A tyrosine on a helix stands at one side of the site studied here, on a MoaD/ThiS family protein from a Candidatus Bathyarchaeota archaeon. Beside it lie hydrophobic strand residues, loops rich in glycine and proline, and several basic side chains. The binder is an antibody Fv. All structures and binding outcomes below are computed predictions, and none has been measured.

Target sequence: MKVKVKYFAIFREITNKRDEELELQEGATVKDLLKILSDKYGKKFKDLVFNGEIVSDRVLMLVDGVNIYSLNNLETKLNENSTFVILPPVGGGG

Starting design: VH: EVKLVESGGGLVKPGGSLKLSCAASGFNLDDFLMSWVRQTPEKRLEWVATILAEYDESYSLDSVKGRFTFFRDNARNTLYLQMSSLRSEDTAMYFCSRLAFLSPKDYWGQGTLVTVSS VL: DVLMTQTPLSLPVGLGDQASISCRSSQSLLGSNGQSLLEWYLQKPGQSPKLLIYKGSSRASGVPDRFSGSGSGTDFTLKISRVEAEDLGVYYCFQIFQTPYTFGGGTKLEIK

Here is the predicted structure of the unmutated complex.
């Protein structure tokens, strides 16, 4: 199952990529994807995405244009050719 | 000091084409999801698209698919909207925006007026 | 598509009065995290829209505490506890639950 990840802002710096195509197991979830990316890109990635064991509510995550909170959060299933967008926290500007 | 400035609006006949620009300063456009929102003469707001990549990758209204192309020039920090096959219902003030997406801050330009009439 | 219905269309008020604006969605906007995927915007005369409320009830940066958002599921309310002249304009609710993202039809707040 192929999924395309699009990185923005600090995530581009951490991954050194604008986007990335990943092969996932059939039935993989957002949680599975984030664990794969955390293992691949290490502590910097993990610390932005997770606050301890839970996902940060300050990171915007979209599956095919839909916020994961409109879906099943981390348990949201990904599909063939899904696009996953991840943006870092944007609070505290200026 | 975040600033968005739209330009390129004007009067065009049905079936015509027009290219809108949105120049950004105070931040890098490439770092954020940028969107186009339009406001009709009746003052209704309509989300048009959210831009995913430098060229022609977006979530957009079905009514503009195949007619509107969305892209940006990172070197000029400028977002573009190429419109074609324009219809009278495309008449609107066009805003570029960094929408909040459930965060505490948004940014909008002042808009550029597109009028499609015979 | 998610339909957003605002009432009233026009709301004349006196300065210092309380104002209340309703927004109803054609489906629940309650996210799996318990937050409402709904925003409120104000467009003052001659200006672009500006965020007032996000997540259904959180005030955007710099928004005075006389503005409050409430509601859940399909029914949402924006309240202004003491209307000031600078509050004039058109108020829009906006859902980001699913694409296409949609605005309500607007409620014009005007001083009588």
């Amino acid at each position: 199952m192929k999924v395309k990840v699009k990185y923005f802002a600090i995530f581009r710096e951490i991954t050194n990529k604008r986007d990335e195509e990943l092969e996932l197991q059939e039935g993989a979830t957002v949680k599975d994807l984030l664990k794969i990316l955390s293992d691949k890109y290490g502590k910097k990635f993990k610390d932005l995405v997770f606050n301890g064991e839970i996902v940060s509510d300050r990171v915007l995550m979209l599956v095919d244009g839909v916020n994961i909170y409109s879906l099943n959060n981390l348990e949201t299933k990904l599909n063939e050719n899904s696009t996953f967008v991840i943006l870092p926290p944007v609070g505290g500007g200026g | 000091e975040v600033k968005l400035v739209e330009s390129g609006g004007g009067l065009v006949k049905p079936g015509g084409s027009l290219k809108l620009s949105c120049a950004a300063s105070g931040f890098n456009l490439d770092d954020f999801l940028m969107s186009w929102v339009r406001q009709t003469p009746e003052k209704r707001l309509e989300w048009v698209a959210t831009i995913l990549a430098e060229y022609d990758e977006s979530y957009s209204l079905d009514s503009v698919k195949g007619r509107f192309t969305f892209f940006r020039d990172n070197a000029r920090n400028t977002l573009y909207l190429q419109m074609s096959s324009l219809r009278s219902e495309d008449t609107a003030m066009y805003f570029c925006s960094r929408l909040a997406f459930l965060s505490p801050k948004d940014y909008w330009g002042q808009g550029t007026l597109v009028t499609v009439s015979s | 598509d998610v339909l957003m219905t605002q009432t009233p269309l026009s709301l004349p008020v006196g300065l210092g009065d309380q104002a209340s604006i309703s927004c109803r969605s054609s489906q629940s906007l309650l996210g799996s995290n318990g937050q409402s995927l709904l925003e409120w915007y104000l467009q003052k005369p001659g200006q672009s829209p500006k965020l007032l409320i996000y997540k259904g009830s959180s005030r955007a940066s710099g928004v005075p505490d006389r503005f409050s958002g409430s509601g859940s599921g399909t029914d949402f309310t924006l309240k202004i506890s003491r209307v000031e002249a600078e509050d004039l304009g058109v108020y829009y609710c906006f859902q980001i639950f699913q694409t296409p993202y949609t605005f309500g039809g607007g409620t014009k707040l005007e001083i009588k």

Numbering is sequential along each chain. Binder residues carry the prefix VH or VL, and unprefixed residues belong to the target. Each variant is made from, and compared with, the parent, meaning the best design up to that point.

Consider VH D30Y/L102R with VL S32K. VH Asp30 forms salt bridges with Arg12 and Arg18, VH Leu102 grazes Asn67, and VL Ser32 hydrogen-bonds to the backbone of Tyr69 and Asn73. Relative to the parent, predicted affinity is greatly lowered, and no reliable pose emerges. Removing an acid from beside two arginines and lengthening a closely held serine could both be costly, but their effects cannot be separated.

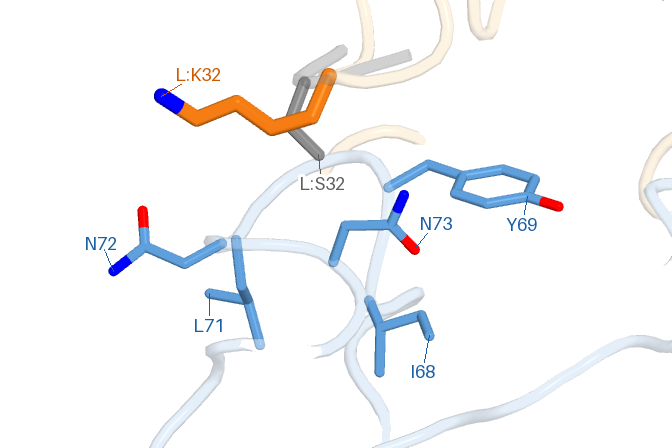
VL S32K beside Tyr69 and Asn73, with the old side chain in gray, the new one in orange and target residues in blue. Here and below, any dashes link polar atoms that lie close in one sampled model; the description keeps to bonds found in a majority of the models.

VH L102I with VL G31S/F97I alters the leucine near Asn67, a glycine that brushes Tyr69, and a phenylalanine that rests against Ser70 and shares a backbone hydrogen bond with it. The prediction is that binding is sharply down. The complex cannot be placed with confidence, so any cause is conjecture; lost aromatic packing and reduced loop flexibility are both candidates.

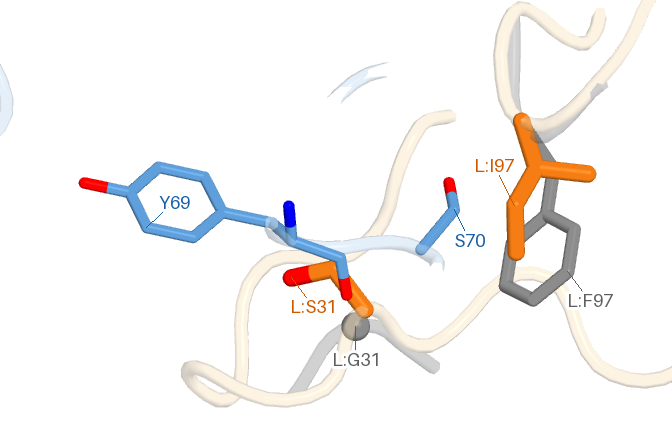
VL G31S/F97I near Tyr69 and Ser70, with the variant laid onto the parent's pose.

VH Y55F removes the hydroxyl from a CDR-H2 tyrosine that has no persistent contact with the target. This variant is predicted to engage about as strongly as the parent, which is retained. The phenylalanine likewise finds no lasting partner, suggesting that the hydroxyl contributes little.

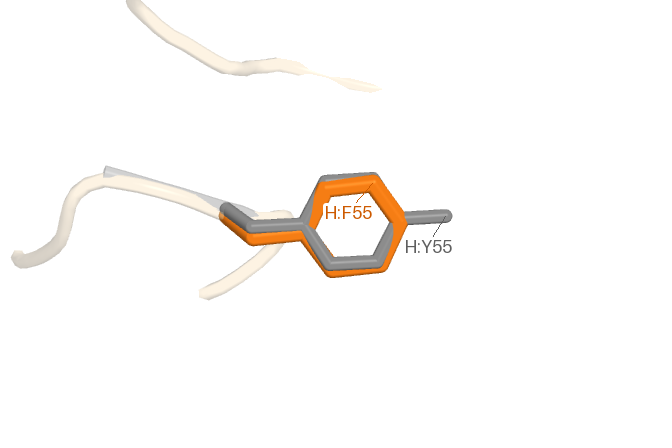
VH Y55F, with no target residue close enough to be drawn.

VH Y55F/L102M/S103F combines that mutation with two in CDR-H3, where VH Leu102 only skims Asn67 and VH Ser103 only skims Val90. Here the mutations raise predicted binding, and the variant becomes the parent. VH Met102 packs against Tyr69, while VH Phe103 covers Arg58, Leu60 and Val90. Since VH Y55F is neutral alone and still makes no stable contact, the gain probably comes from additional nonpolar surface buried by CDR-H3, though neither mutation there can claim it individually.

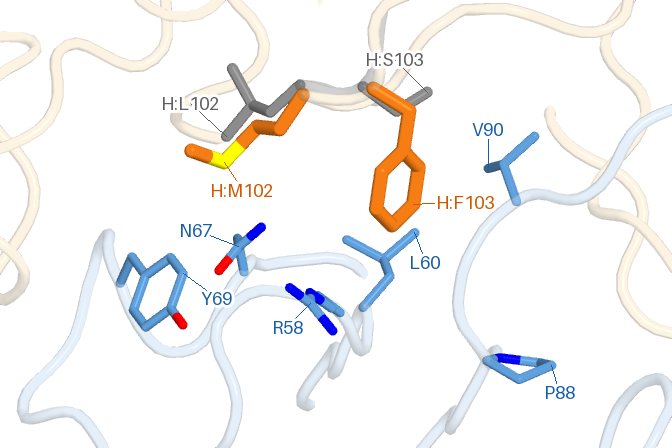
VH L102M/S103F among Arg58, Leu60, Tyr69 and Val90.

Consider VH F103V, which replaces the ring lying on Arg58, Leu60 and Val90 with a short, branched side chain. Modelled affinity falls far below the parent's. The valine keeps only a marginal contact with Val90, and VH Glu57 no longer packs against Lys6. Hydrophobicity alone seems insufficient at this position: the side chain must also reach across the patch.

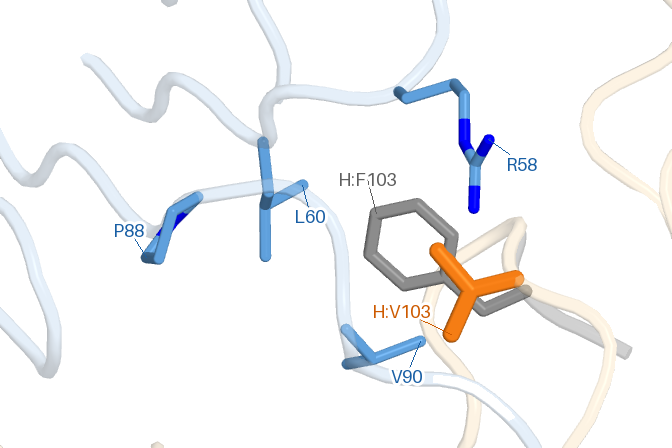
VH F103V facing Arg58, Leu60, Pro88 and Val90.

VL T99R lengthens a CDR-L3 residue that sits against Gly65. Computed binding is up, and the mutation is carried forward. The arginine preserves that contact and adds a hydrogen bond to the backbone of Asp64, while VL Ser32 gains backbone hydrogen bonds to Ile68 and Asn73. A long hydrogen-bond donor plausibly suits the exposed carbonyls of this loop and may help seat the light chain as a whole.

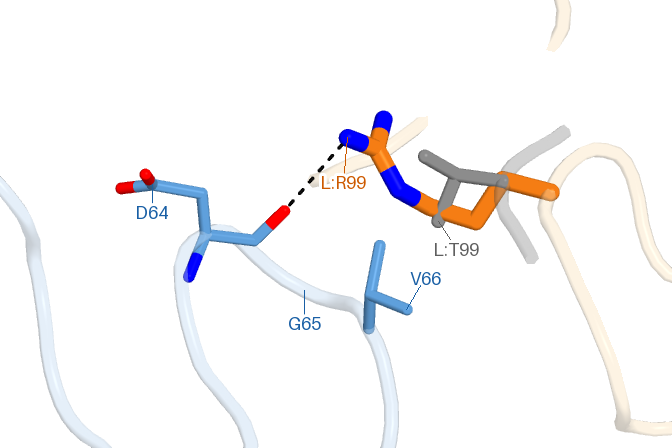
VL T99R beside Asp64, Gly65 and Val66.

VH D31V exchanges a CDR-H1 aspartate, packed against Ala9, for a nonpolar residue. The variant is predicted to engage the target less strongly than the parent. The valine makes a backbone-to-backbone hydrogen bond with Ala9, so the contacts do not explain the decline. Loss of negative charge near Arg12 is one possibility.

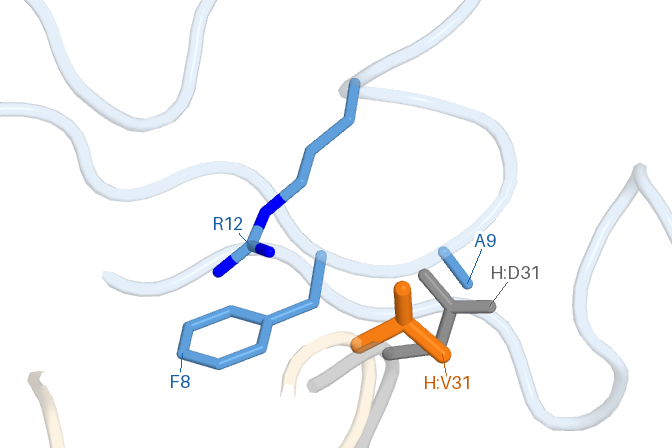
VH D31V near Phe8, Ala9 and Arg12.

VH M102L/F103S with VL Q35Y restores the original CDR-H3 and changes a glutamine at the fringe of Asp57 and Tyr69. In the current parent, VH Met102 lightly touches Asn67 and Tyr69, and VH Phe103 lies on Arg58, Leu60 and Pro89. Together the mutations lower predicted binding steeply. The replacements make only glancing contacts, the pose shifts, and VL Ser32 loses hydrogen bonds to Ile68, Leu71 and Asn73. Removal of the ring probably contributes, as it does with valine, although the other mutations may share responsibility.

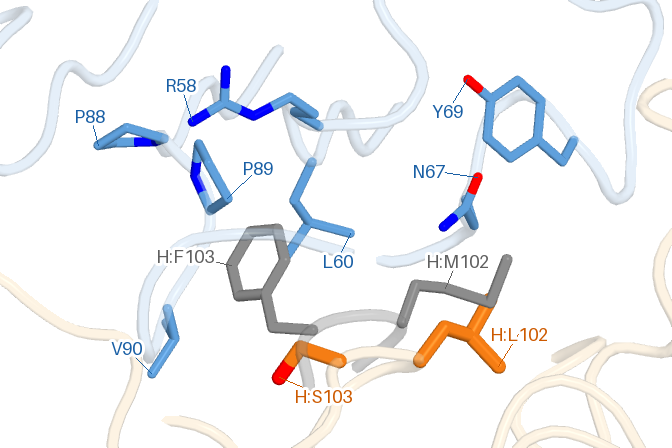
VH M102L/F103S near Arg58, Leu60, Tyr69 and Pro89.

Consider VH A53Q with VL S32H/L37T. VH Ala53 just reaches Lys6, VL Ser32 bonds to the backbone of Ile68, Tyr69, Leu71 and Asn73, and VL Leu37 leans on Asn67 and Tyr69. Expected affinity is much lower than the parent's, with no dependable pose. Histidine may be too large for the serine's niche and threonine too short to replace the leucine, but neither is tested alone.

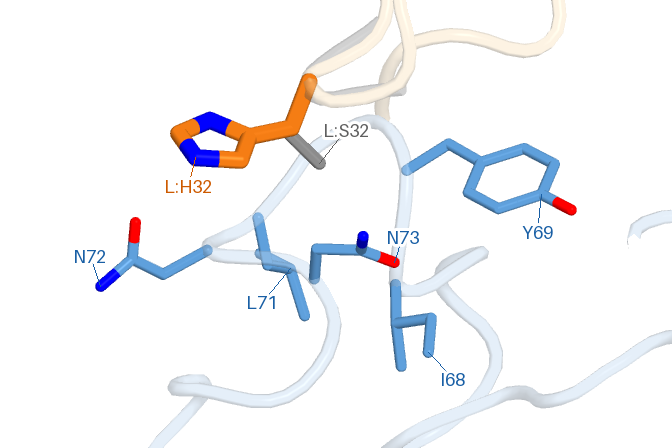
VL S32H beside Ile68, Tyr69, Leu71 and Asn73.

VH L52M/F103G with VL R99N changes a leucine loosely touching Lys6, Phe8 and Val85, the ring on Arg58, Leu60 and Pro89, and the arginine at Asp64 and Gly65. Predicted binding is down by a wide margin. The methionine brushes Leu62 and Gly65, the glycine scarcely meets Pro89, and the asparagine holds no contact. The VH Glu57 salt bridge to Lys6 and the packing of VL Leu37 on Asn67 also disappear. Shortening two side chains that each proved useful is a likely explanation.

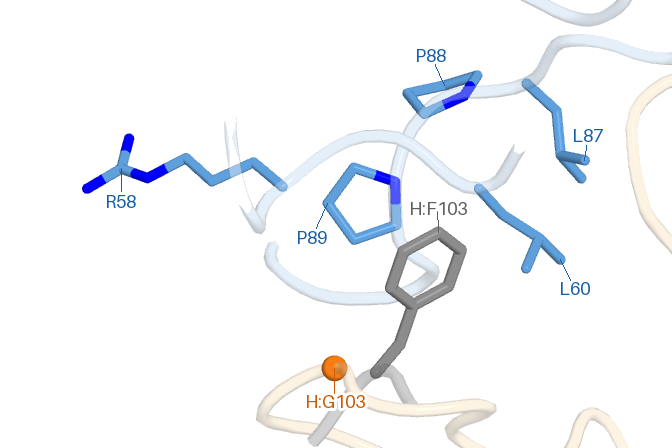
VH F103G opposite Arg58, Leu60 and Pro89.

VH L52W places an indole where the leucine lies lightly against Lys6, Phe8 and Val85. In the model, this variant engages far less strongly than the parent. The tryptophan does pack against Leu62, but VH Leu33 loses Phe8 and VH Glu57 loses its salt bridge with Lys6. The added bulk appears to displace neighbouring contacts worth more than the one it creates.

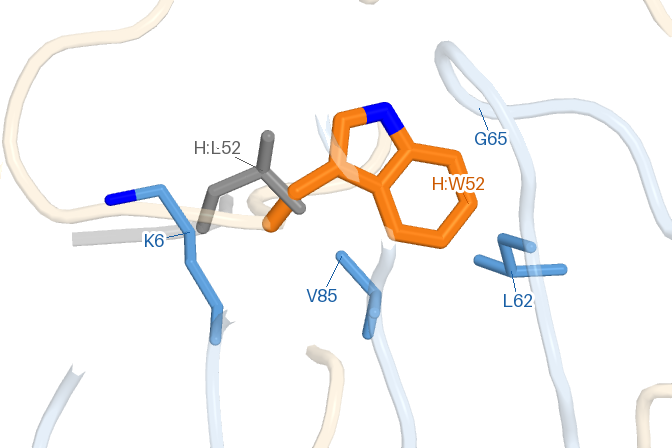
VH L52W among Lys6, Leu62, Gly65 and Val85.

VH E54W/F103W with VL N33L replaces a glutamate without a regular partner, the phenylalanine on Arg58, Leu60 and Pro89, and an asparagine packed against Tyr69. Here the mutations greatly reduce predicted binding and leave the pose uncertain. Tryptophan might overfill the space that phenylalanine occupies, but with the other changes present this remains unproven.

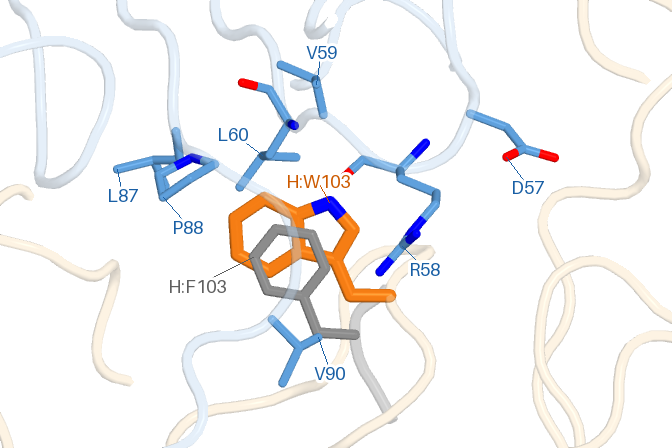
VH F103W near Arg58, Val59, Leu60 and Pro88.

Consider VL L37A, which trims the CDR-L1 leucine resting on Asn67 and Tyr69 to a methyl group. Compared with the parent, computed affinity is severely lowered, and no credible pose remains. Because the mutation stands alone, it suggests that the leucine's bulk is needed, either to support Tyr69 or to shape the binder loop around it.

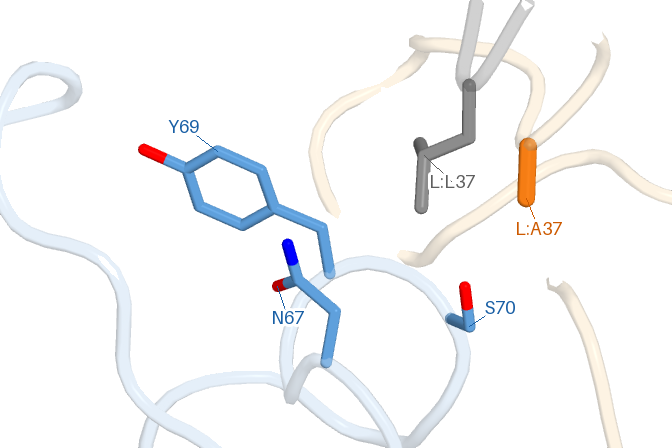
VL L37A beside Asn67, Tyr69 and Ser70.

VH F103V returns in a parent that now carries VL Arg99, with the ring contacting Arg58, Leu60 and Pro89. Predicted binding is down, though less drastically than before. The valine only grazes Pro89. The improved light-chain contacts may cushion the loss, but they apparently cannot substitute for the ring.

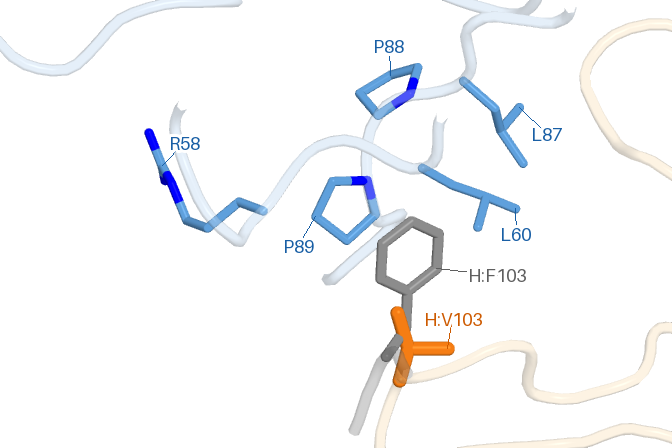
VH F103V facing Arg58, Leu60, Pro88 and Pro89.

VH L33Y/P104H with VL Q35Y alters a leucine seated on Phe8, Val85 and Leu87, a proline with no stable target contact, and the glutamine bordering Asp57 and Tyr69. The variant is expected to engage much less strongly than the parent, and its pose is unresolved. Tyrosine could crowd the hydrophobic strand surface, and losing the proline could loosen CDR-H3; the result does not distinguish these from an effect in VL.

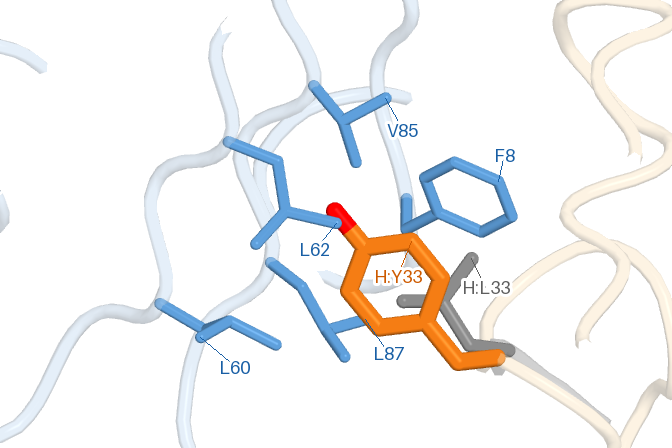
VH L33Y near Phe8, Val85 and Leu87, with the variant laid onto the parent's pose.

VH A53V modestly enlarges the CDR-H2 alanine that just reaches Lys6. Here the mutation raises predicted binding and is kept. The valine itself has no persistent target contact, but its surroundings change: VH Leu52 packs against Phe8, VH Asp31 pairs with Arg12, and VH Glu54 pairs with Arg18. Meanwhile VH Asp30 gives up its salt bridges to those arginines, and VL Leu37 leaves Asn67. The benefit is probably indirect, arising from a repositioning of the heavy-chain loops.

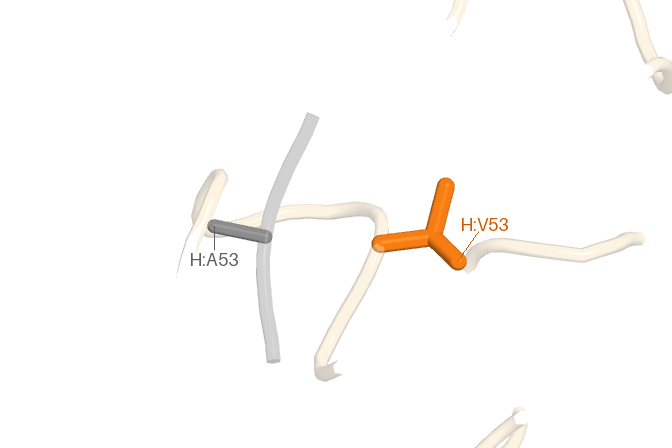
VH A53V, with the previous binder laid onto the new pose and no target residue close enough to be drawn.

This last variant is the best overall. It carries VH A53V/Y55F/L102M/S103F and VL T99R, has a confidently modelled interface, and is predicted to bind far better than the starting design. In this model VH Phe55 lies against Lys6, Phe8, Arg18 and Asp19, VL Arg99 bonds to the backbone of Gly65, and VL Lys55 pairs with Asp57.

Final design: VH: EVKLVESGGGLVKPGGSLKLSCAASGFNLDDFLMSWVRQTPEKRLEWVATILVEFDESYSLDSVKGRFTFFRDNARNTLYLQMSSLRSEDTAMYFCSRLAFMFPKDYWGQGTLVTVSS VL: DVLMTQTPLSLPVGLGDQASISCRSSQSLLGSNGQSLLEWYLQKPGQSPKLLIYKGSSRASGVPDRFSGSGSGTDFTLKISRVEAEDLGVYYCFQIFQRPYTFGGGTKLEIK

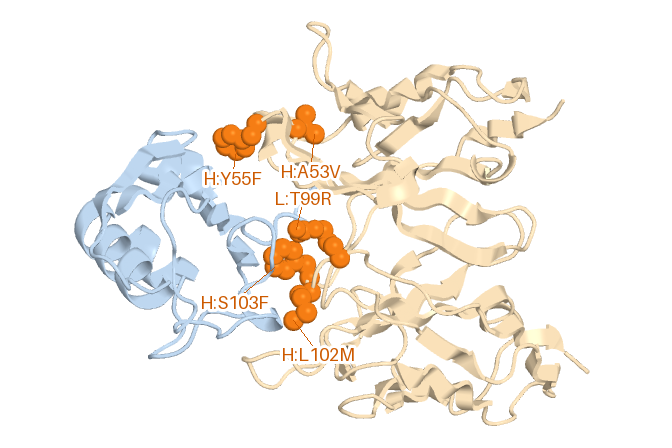
The final complex, with the target in pale blue, the binder in pale orange and side chains that differ from the start as orange spheres.

For this target, the predictions favor phenylalanine at VH 103 to span the surface around Arg58, Leu60 and Pro89, and a long hydrogen-bond donor at VL 99 to reach the backbone of Asp64 or Gly65. Around Tyr69 they favor leucine at VL 37. The best design also keeps a small serine at VL 32, methionine at VH 102 and phenylalanine at VL 97, although these positions are only varied alongside others. Phe8 appears best served by moderately sized aliphatic residues at VH 33 and 52, with valine alongside at VH 53, while Lys6, Arg12 and Arg18 are matched by acids at VH 57, 31 and 54.

The predictions most clearly disfavor shrinking VH Phe103 or VL Leu37, putting tryptophan at VH 52, and replacing VH Asp31 with valine. More tentatively, they argue against large side chains at VL 32, where the serine sits close against the target's backbone.